# Side-chain swaps in a minibinder against a YbaB/EbfC protein

The site posed a mixed chemical problem: a binder had to cover valines, leucines and phenylalanines spread over helices and strands, while accommodating the charged groups around them. The target was a YbaB/EbfC family nucleoid-associated protein from Bacteroidota, possibly one domain of it.

Target sequence: MTIAAVKKATNGKSVTPSMETKKDEQVVKENPILSLEKRIQKVQNLGIVIEKWKKLNDAKQNLSEFQLGNDGLSSTITLKDASGREFKTSHNIVVSTVLESVQAVLDQKIVEVEAQINFE

Starting minibinder, 68 residues: GTDDEDFSKSELFFLLAAPYFALIATKGGSFEEFKKKLAEAYESTGADDPDIFKSAVKFFEKFFDAIQ

Modelled complex:
């Protein structure tokens, strides 16, 4: 049995690409207006999901900035919202509880939204 | 020390607010529903600091806007 001959034949340029995928211009026979409406609606829905994704990531970045507002003192941590209001505490459990709760929700929502992003 | 175990009323308020946020946000609850729970936490802890309540509302609202 000559396995080498098979490898040479499959490597040749004379392999016929008779696959239908090459000719995907064979359009599914649907009402063209209805098909276009479905595609437009898909794009509109994707746009909504992508804007949601952007908002979630912006919120996650804002959460990280709360940690950057901490001046590195391990005994005192500042919670500061976007309006500049401050809450200072020396209890790390308070800060970690608040930030971890928000982080967990954002991460869960990001995963959910990313699962909805389908370009096909 | 033992003073590390004593939370201020504002700290207790945030300690209650955090799990309320997670609970309501993950179940798809509204910000108004959360604000009611936030007000309950404010009253039950006796924080008595209207500026800290307003700051908490603003802090959590921005994340609720992203989640909604």
């Amino acid at each position: 049995m000559t396995i080498a001959a098979v490898k040479k034949a499959t490597n040749g340029k004379s392999v016929t690409p008779s696959m239908e995928t090459k000719k995907d211009e064979q359009v599914v026979k649907e009402n063209p207006i209805l098909s276009l409406e479905k595609r437009i609606q898909k794009v509109q829905n994707l746009g909504i999901v992508i804007e949601k994704w952007k908002k979630l990531n912006d919120a996650k970045q804002n959460l990280s900035e709360f940690q950057l507002g901490n001046d590195g003192l391990s005994s005192t941590i500042t919670l500061k919202d976007a309006s500049g209001r401050e809450f200072k505490t020396s209890h790390n459990i308070v800060v970690s509880t608040v930030l971890e709760s928000v982080q967990a929700v954002l991460d869960q929502k990001i995963v959910e939204v990313e699962a909805q992003i389908n370009f096909e | 020390g033992t003073d590390d175990e004593d939370f201020s009323k504002s700290e207790l308020f945030f300690l209650l607010a955090a799990p309320y946020f997670a609970l309501i946000a993950t179940k798809g609850g509204s910000f108004e529903e959360f604000k009611k729970k936030l007000a309950e936490a404010y009253e039950s802890t006796g924080a008595d600091d209207p500026d800290i309540f307003k700051s908490a509302v603003k802090f959590f609202e921005k994340f609720f806007d992203a989640i909604q």

All structures and effects on binding were computed, by modelling the interface and judging it, and none was measured. Each design was compared with the template, the best binder up to that point, initially the starting sequence. Swapped residues always belong to the binder.

## Phe59→Tyr and Ile67→Asn

In helix 3, Phe59 lay against target Phe66, Val98 and Val102. Ile67 touched target Val105, Leu106 and Lys109, and its backbone hydrogen-bonded to Lys52. Predicted binding was far weaker, with no reliable pose. Both swaps put polar groups against largely nonpolar surface, so either could have been responsible.

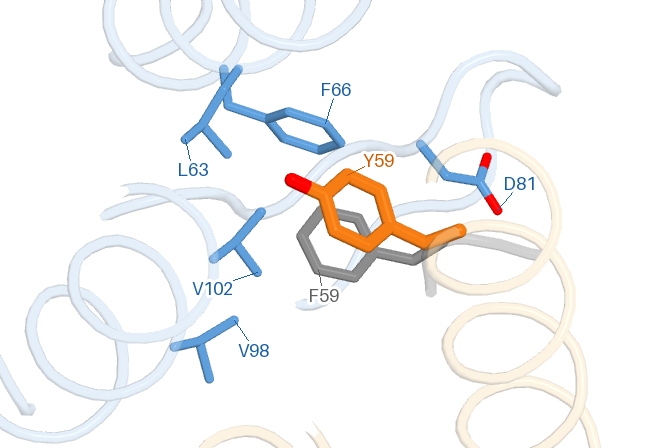
Phe59→Tyr overlaid on the template's pose near target Phe66, Val98 and Val102, with the old side chain gray, the new one orange and target residues blue. Each close-up shows one of several predicted models, with close polar atoms joined by dashes; some don't hold up in repeat predictions, and the text doesn't count them.

## Ser10→Pro

Ser10, in helix 1, grazed target Phe87. The prediction hardly moved. Proline rested against that ring, but binder Glu11 lost its hydrogen bond to target His91, perhaps offsetting the gain.

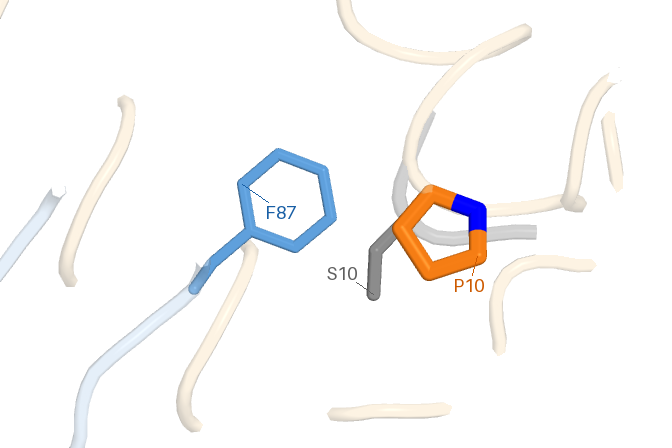
Ser10→Pro beside target Phe87.

## Lys54→Arg

Lys54, in helix 3, had no lasting contact with the target. This design came out level in the prediction. Arginine kept the charge and likewise found no partner.

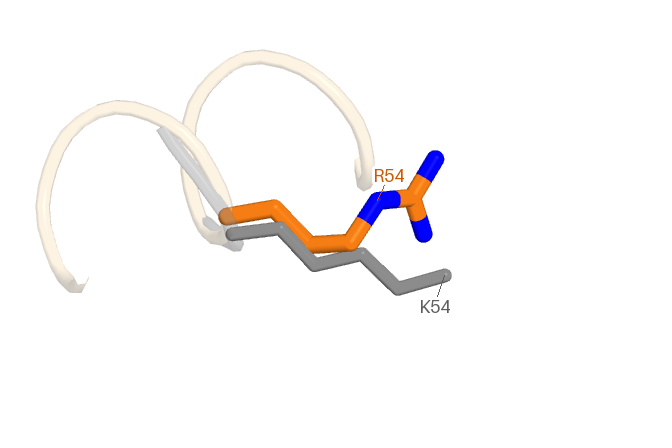
Lys54→Arg, with no target residue close enough to draw.

## Asp4→Asn and Glu5→Leu

In the N-terminal loop, Asp4 brushed target His91 and Glu5 held no steady contact. Predicted binding was weaker. Neither new residue engaged the target, and the contacts left the loss unexplained.

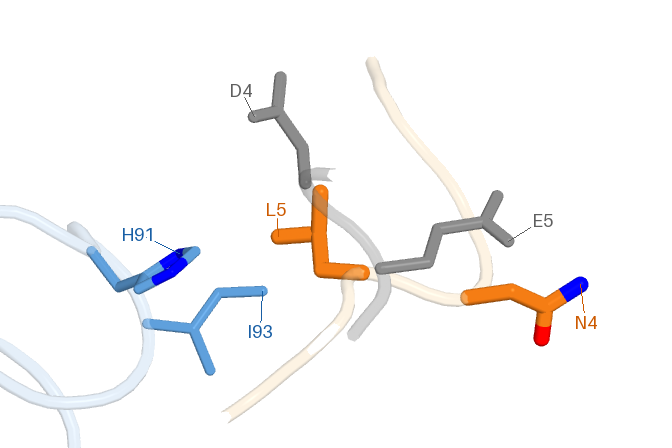
Asp4→Asn and Glu5→Leu near target His91 and Ile93, with the old binder overlaid on the new pose.

## Ser55→Glu and Gln68→Trp

Ser55, in helix 3, touched target Arg85, while the terminal Gln68 made a backbone hydrogen bond to target Lys52. The design fell far behind in the prediction and lacked a credible pose. Glutamate may have been repelled by nearby target Asp81, though the bulky tryptophan could also have interfered.

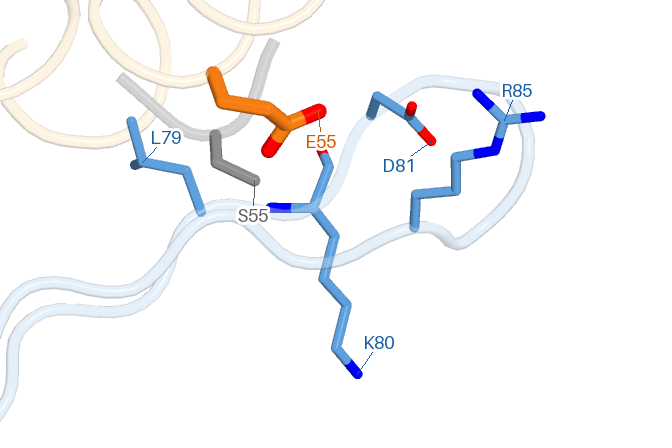
Ser55→Glu near target Leu79, Lys80, Asp81 and Arg85.

## Ala18→Tyr

Ala18, in helix 1, sat against target Thr97 and Val98. With this swap alone, predicted binding was much weaker. No convincing pose emerged, probably because a space suited to a methyl group could not take an aromatic ring.

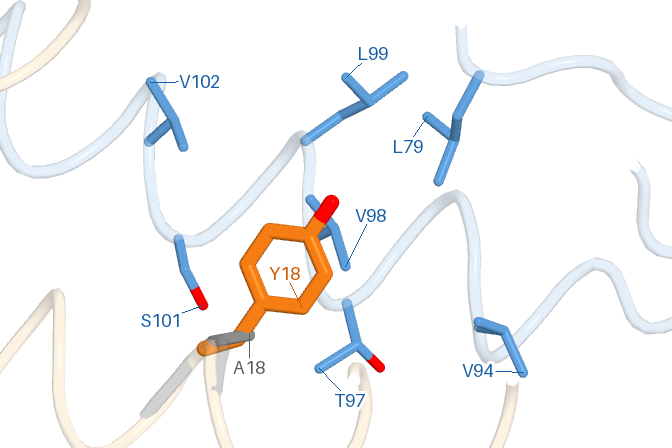
Ala18→Tyr overlaid on the template's pose near target Thr97, Val98 and Ser101.

## Phe7→Val and Ala25→Phe

Phe7, in the N-terminal loop, covered target His91, Ile93 and Val94, and Ala25 in helix 1 met target Val105. The pair came out far behind in the prediction, without a dependable pose. Lost coverage at position 7 and crowding at 25 were both plausible causes.

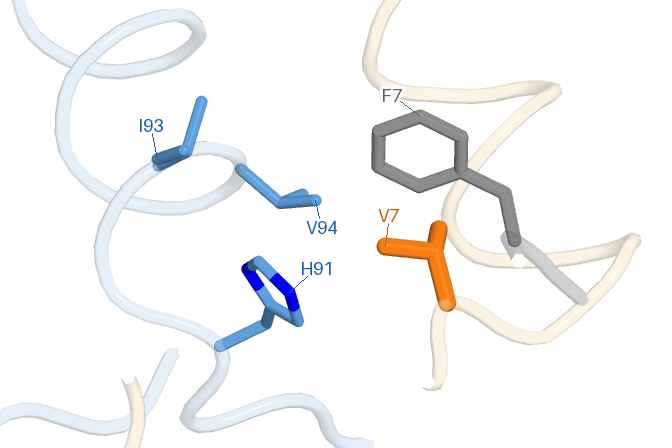
Phe7→Val beside target His91, Ile93 and Val94.

## Asp4→His and Asp6→Leu

Both loop aspartates only skimmed target His91. Predicted binding dropped sharply, and the complex could not be modelled with confidence. Such light contacts did not explain this, although the loop's negative charge may have mattered.

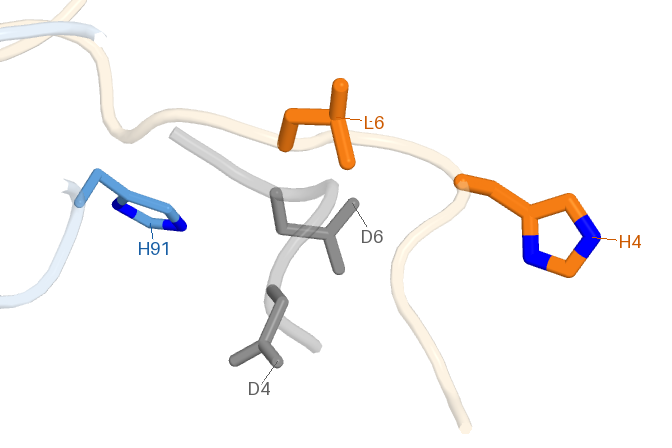
Asp4→His and Asp6→Leu overlaid on the template's pose near target His91.

## Glu11→Met and Ser55→Thr

Glu11, in helix 1, hydrogen-bonded to target Thr89 and His91 and touched Phe87 and Val94. Ser55 lay against target Arg85. The prediction put this design far behind, with no trustworthy pose. Methionine could not reproduce the carboxylate's hydrogen bonds, but threonine's added branch might also have fitted poorly.

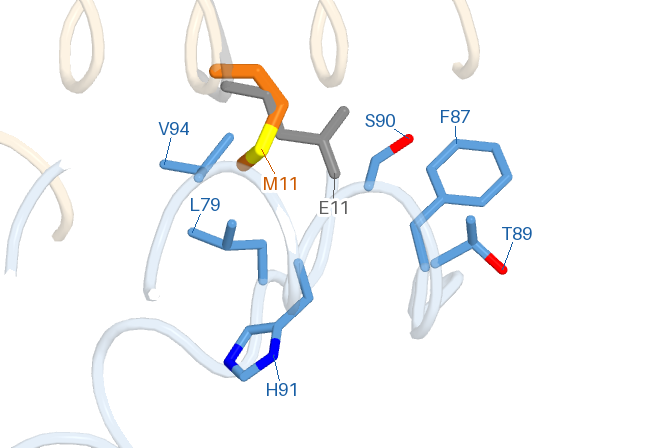
Glu11→Met near target Phe87, Thr89, His91 and Val94.

## Glu11→Asp

This swap shortened the side chain that bonded to target Thr89 and His91. Predicted binding was essentially unchanged. Aspartate kept the Thr89 hydrogen bond and the Val94 contact while releasing His91 and Phe87, suggesting that Thr89 was the more important polar partner.

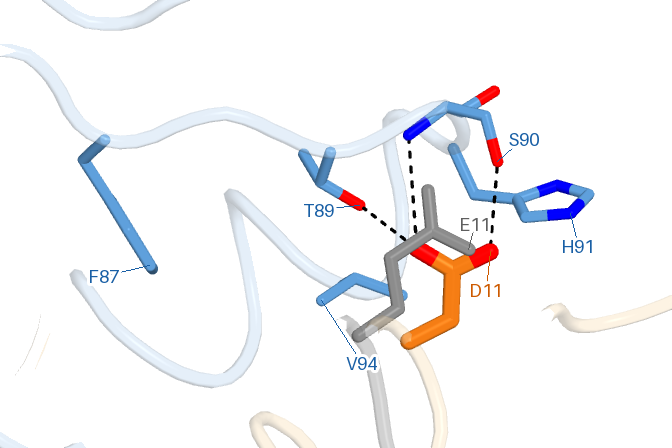
Glu11→Asp near target Thr89, His91 and Val94.

## Phe14→Leu and Ala66→Ile

Phe14, in helix 1, touched target Phe87 and Val98. Ala66, in helix 3, touched target Lys55 and Leu56 and bonded to Lys52 through its backbone. The design came out ahead in the prediction and became the template.

Leu14 lay on target Phe87 and Val94, and Ile66 on target Leu56 and Ala59. Helix 1 also gained contacts with target Ile93, Ser101 and Val105, though Glu11 lost its bond to target His91. The smaller leucine may have let that helix settle while isoleucine buried more nonpolar surface, but neither was tested alone.

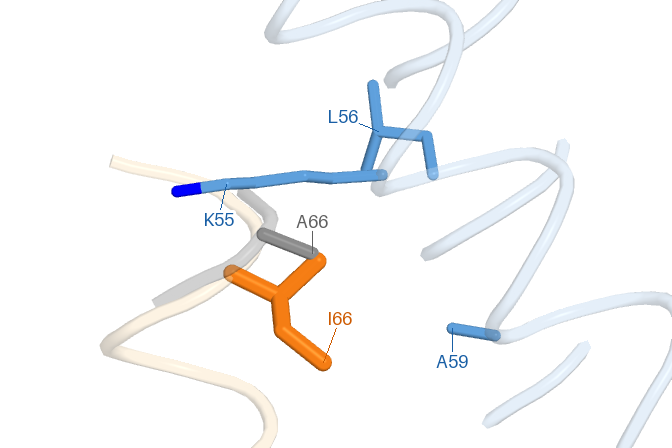
Ala66→Ile beside target Lys55, Leu56 and Ala59.

## Glu5→Asn and Glu11→Ser

Glu5 now brushed target His91, while Glu11 bonded to target Thr89 and touched Val94. Predicted binding was far weaker. Asn5 made no steady contact, and Ser11 scarcely reached the target. The missing Thr89 bond, which aspartate had preserved, was a likely cause, though the loop also lost a charge.

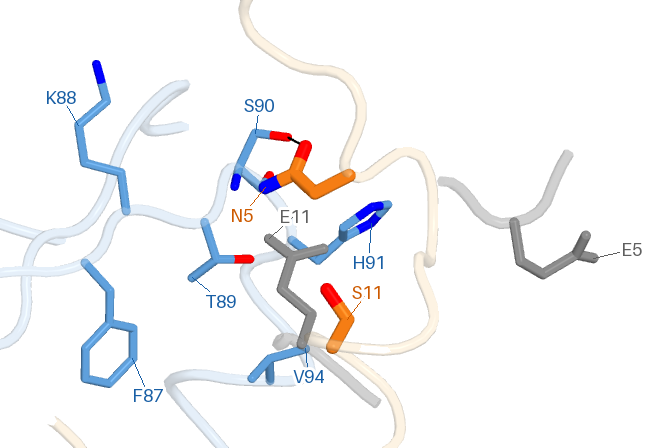
Glu11→Ser and Glu5→Asn near target Thr89, His91 and Val94.

## Asp51→Ser and Lys54→Arg

Asp51, in helix 3, formed a salt bridge with target Arg85 but sat close to the like-charged target Asp81, which Lys54 only grazed. Predicted binding was stronger, and both swaps entered the template.

Ser51 hydrogen-bonded to target Asp81, and Arg54 formed a salt bridge with it. Arginine alone had made no difference on the earlier template, so removing the repulsion may have allowed that pairing. Together, the changes apparently outweighed the lost Arg85 bridge.

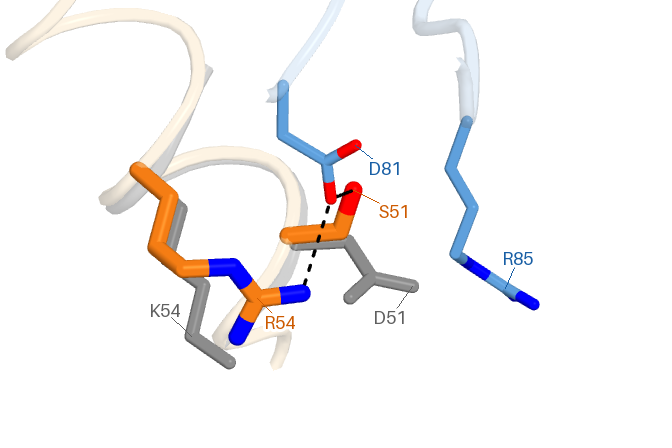
Asp51→Ser and Lys54→Arg near target Asp81 and Arg85.

## Phe21→Met and Lys58→Tyr

Phe21, in helix 1, rested on target Val102 and Val105, and Lys58, in helix 3, on target Asp81. The design tied with the template in the prediction and was not kept. Met21 held both valines and added target Ser101, while Tyr58 touched target Asp81 and Ala82. Losses elsewhere, including the hydrogen bond from binder Ser51, may have cancelled these gains.

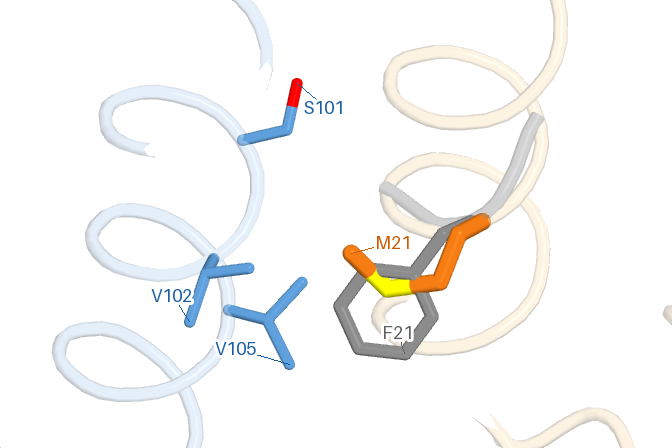
Phe21→Met beside target Ser101, Val102 and Val105.

## Phe63→Tyr

Phe63, in helix 3, lay against target Val102 and Leu106. This design came out ahead in the prediction and became the template. Tyrosine kept both contacts, reached target Leu63 and hydrogen-bonded to target Glu65. The position seemed to lie at the edge of the nonpolar patch, where the ring could stay covered while its hydroxyl found a partner.

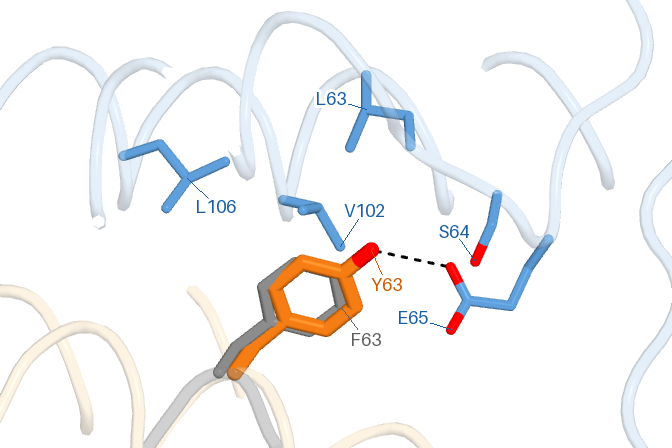
Phe63→Tyr among target Leu63, Glu65, Val102 and Leu106.

## Glu11→Asp and Phe59→Gln

Glu11 still bonded to target Thr89, and Phe59 now touched target Glu65, Phe66, Leu79, Val98 and Val102. Predicted binding was much weaker, and no reliable pose was found. Since Asp11 had been tolerated on an earlier template, suspicion fell on glutamine, a polar amide replacing a ring in a mostly hydrophobic pocket.

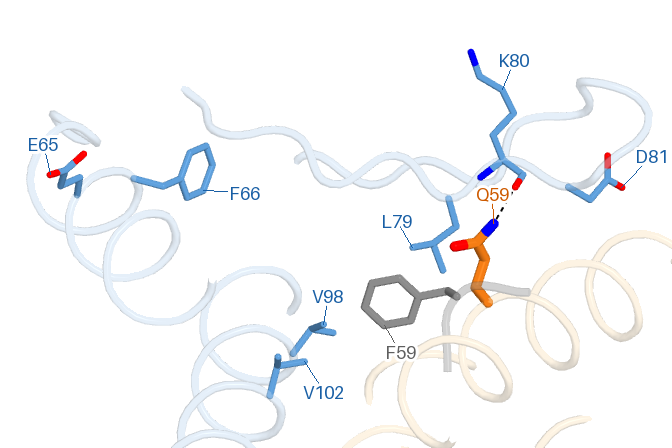
Phe59→Gln among target Phe66, Leu79, Val98 and Val102.

## Ser55→Ala and Asp65→Ser

Ser55 now touched target Leu79 and Lys80 and hydrogen-bonded to the backbone of Asp81. Asp65, also in helix 3, grazed target Lys55. The pair came out behind in the prediction. Ala55 stayed against the strand without the hydrogen bond, and Ser65 made no lasting contact. Losing either the hydroxyl or a weak charge attraction could have accounted for the decline.

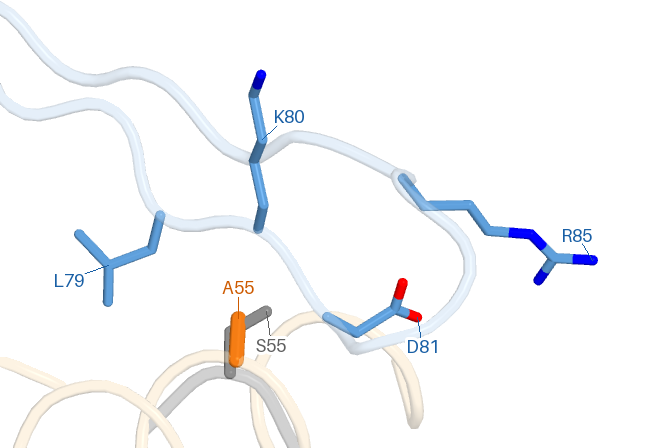
Ser55→Ala near target Leu79, Lys80 and Asp81.

## Lys62→Gly

Lys62, in helix 3, hydrogen-bonded to target Ser64 and formed a salt bridge with target Glu65. The swap weakened predicted binding. Glycine lost both interactions, and its flexibility may also have loosened the helix.

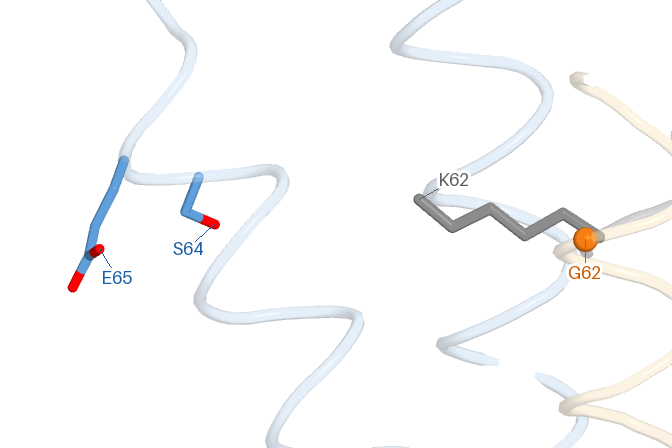
Lys62→Gly near target Ser64 and Glu65.

## Ser51→Gln and Ile52→Phe

Ser51 bonded to target Asp81, and neighbouring Ile52 touched target Phe87. The design came out far behind in the prediction. Gln51 bonded to target Ser83 and Arg85 instead, and Phe52 added target Leu79, but binder Phe59 lost contact with target Glu65 and Phe66. The larger side chains may have shifted helix 3 out of its seat.

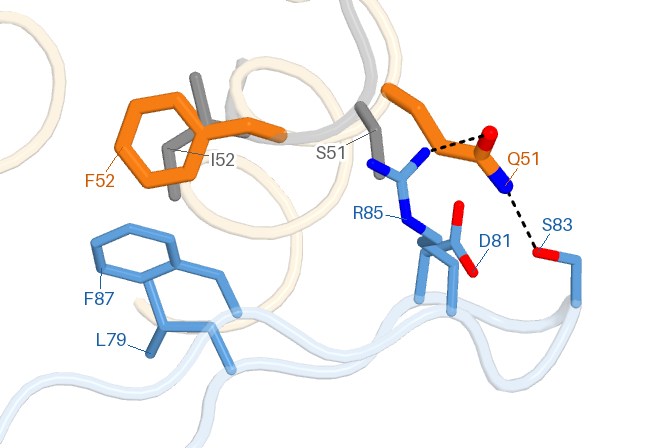
Ser51→Gln and Ile52→Phe near target Asp81, Ser83, Arg85 and Phe87.

## The resulting binder

The best design overall carried Phe14→Leu, Asp51→Ser, Lys54→Arg, Phe63→Tyr and Ala66→Ile. Its predicted binding was far stronger than that of the starting binder, and its interface was modelled with confidence.

Final sequence: GTDDEDFSKSELFLLLAAPYFALIATKGGSFEEFKKKLAEAYESTGADDPSIFRSAVKFFEKYFDIIQ

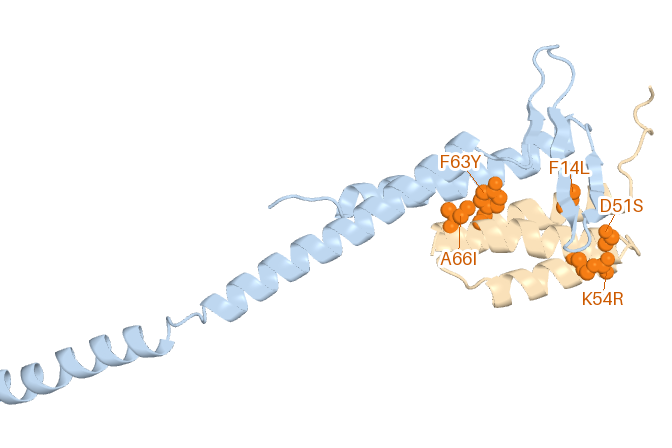
The final complex, with the target pale blue, the binder pale orange and side chains that differ from the start as orange spheres.

## What the predictions favored

The predictions favored a nonpolar face built from binder helices 1 and 3. Phe59 occupied the pocket around target Phe66, Leu79, Val98 and Val102, and position 18 needed to stay small against target Thr97 and Val98. Binder Phe7, Leu14, Leu15, Phe21, Ile52, Ile66 and Ile67 extended that face, though their separate contributions were not isolated.

Around it, they favored polar groups with specific partners: an acid at binder position 11 for target Thr89, Ser51 and Arg54 for target Asp81, and Ser55 for that residue's backbone. Binder Lys62 and Tyr63 both served target Glu65, and each was supported by a single swap.

The clearest things to avoid were a large ring at binder position 18 and glycine at 62. Paired swaps also argued, less directly, against polar groups at 59 or 67, acids near target Asp81, extra bulk at 25, 51 or 52, and removing negative charge from the N-terminal loop.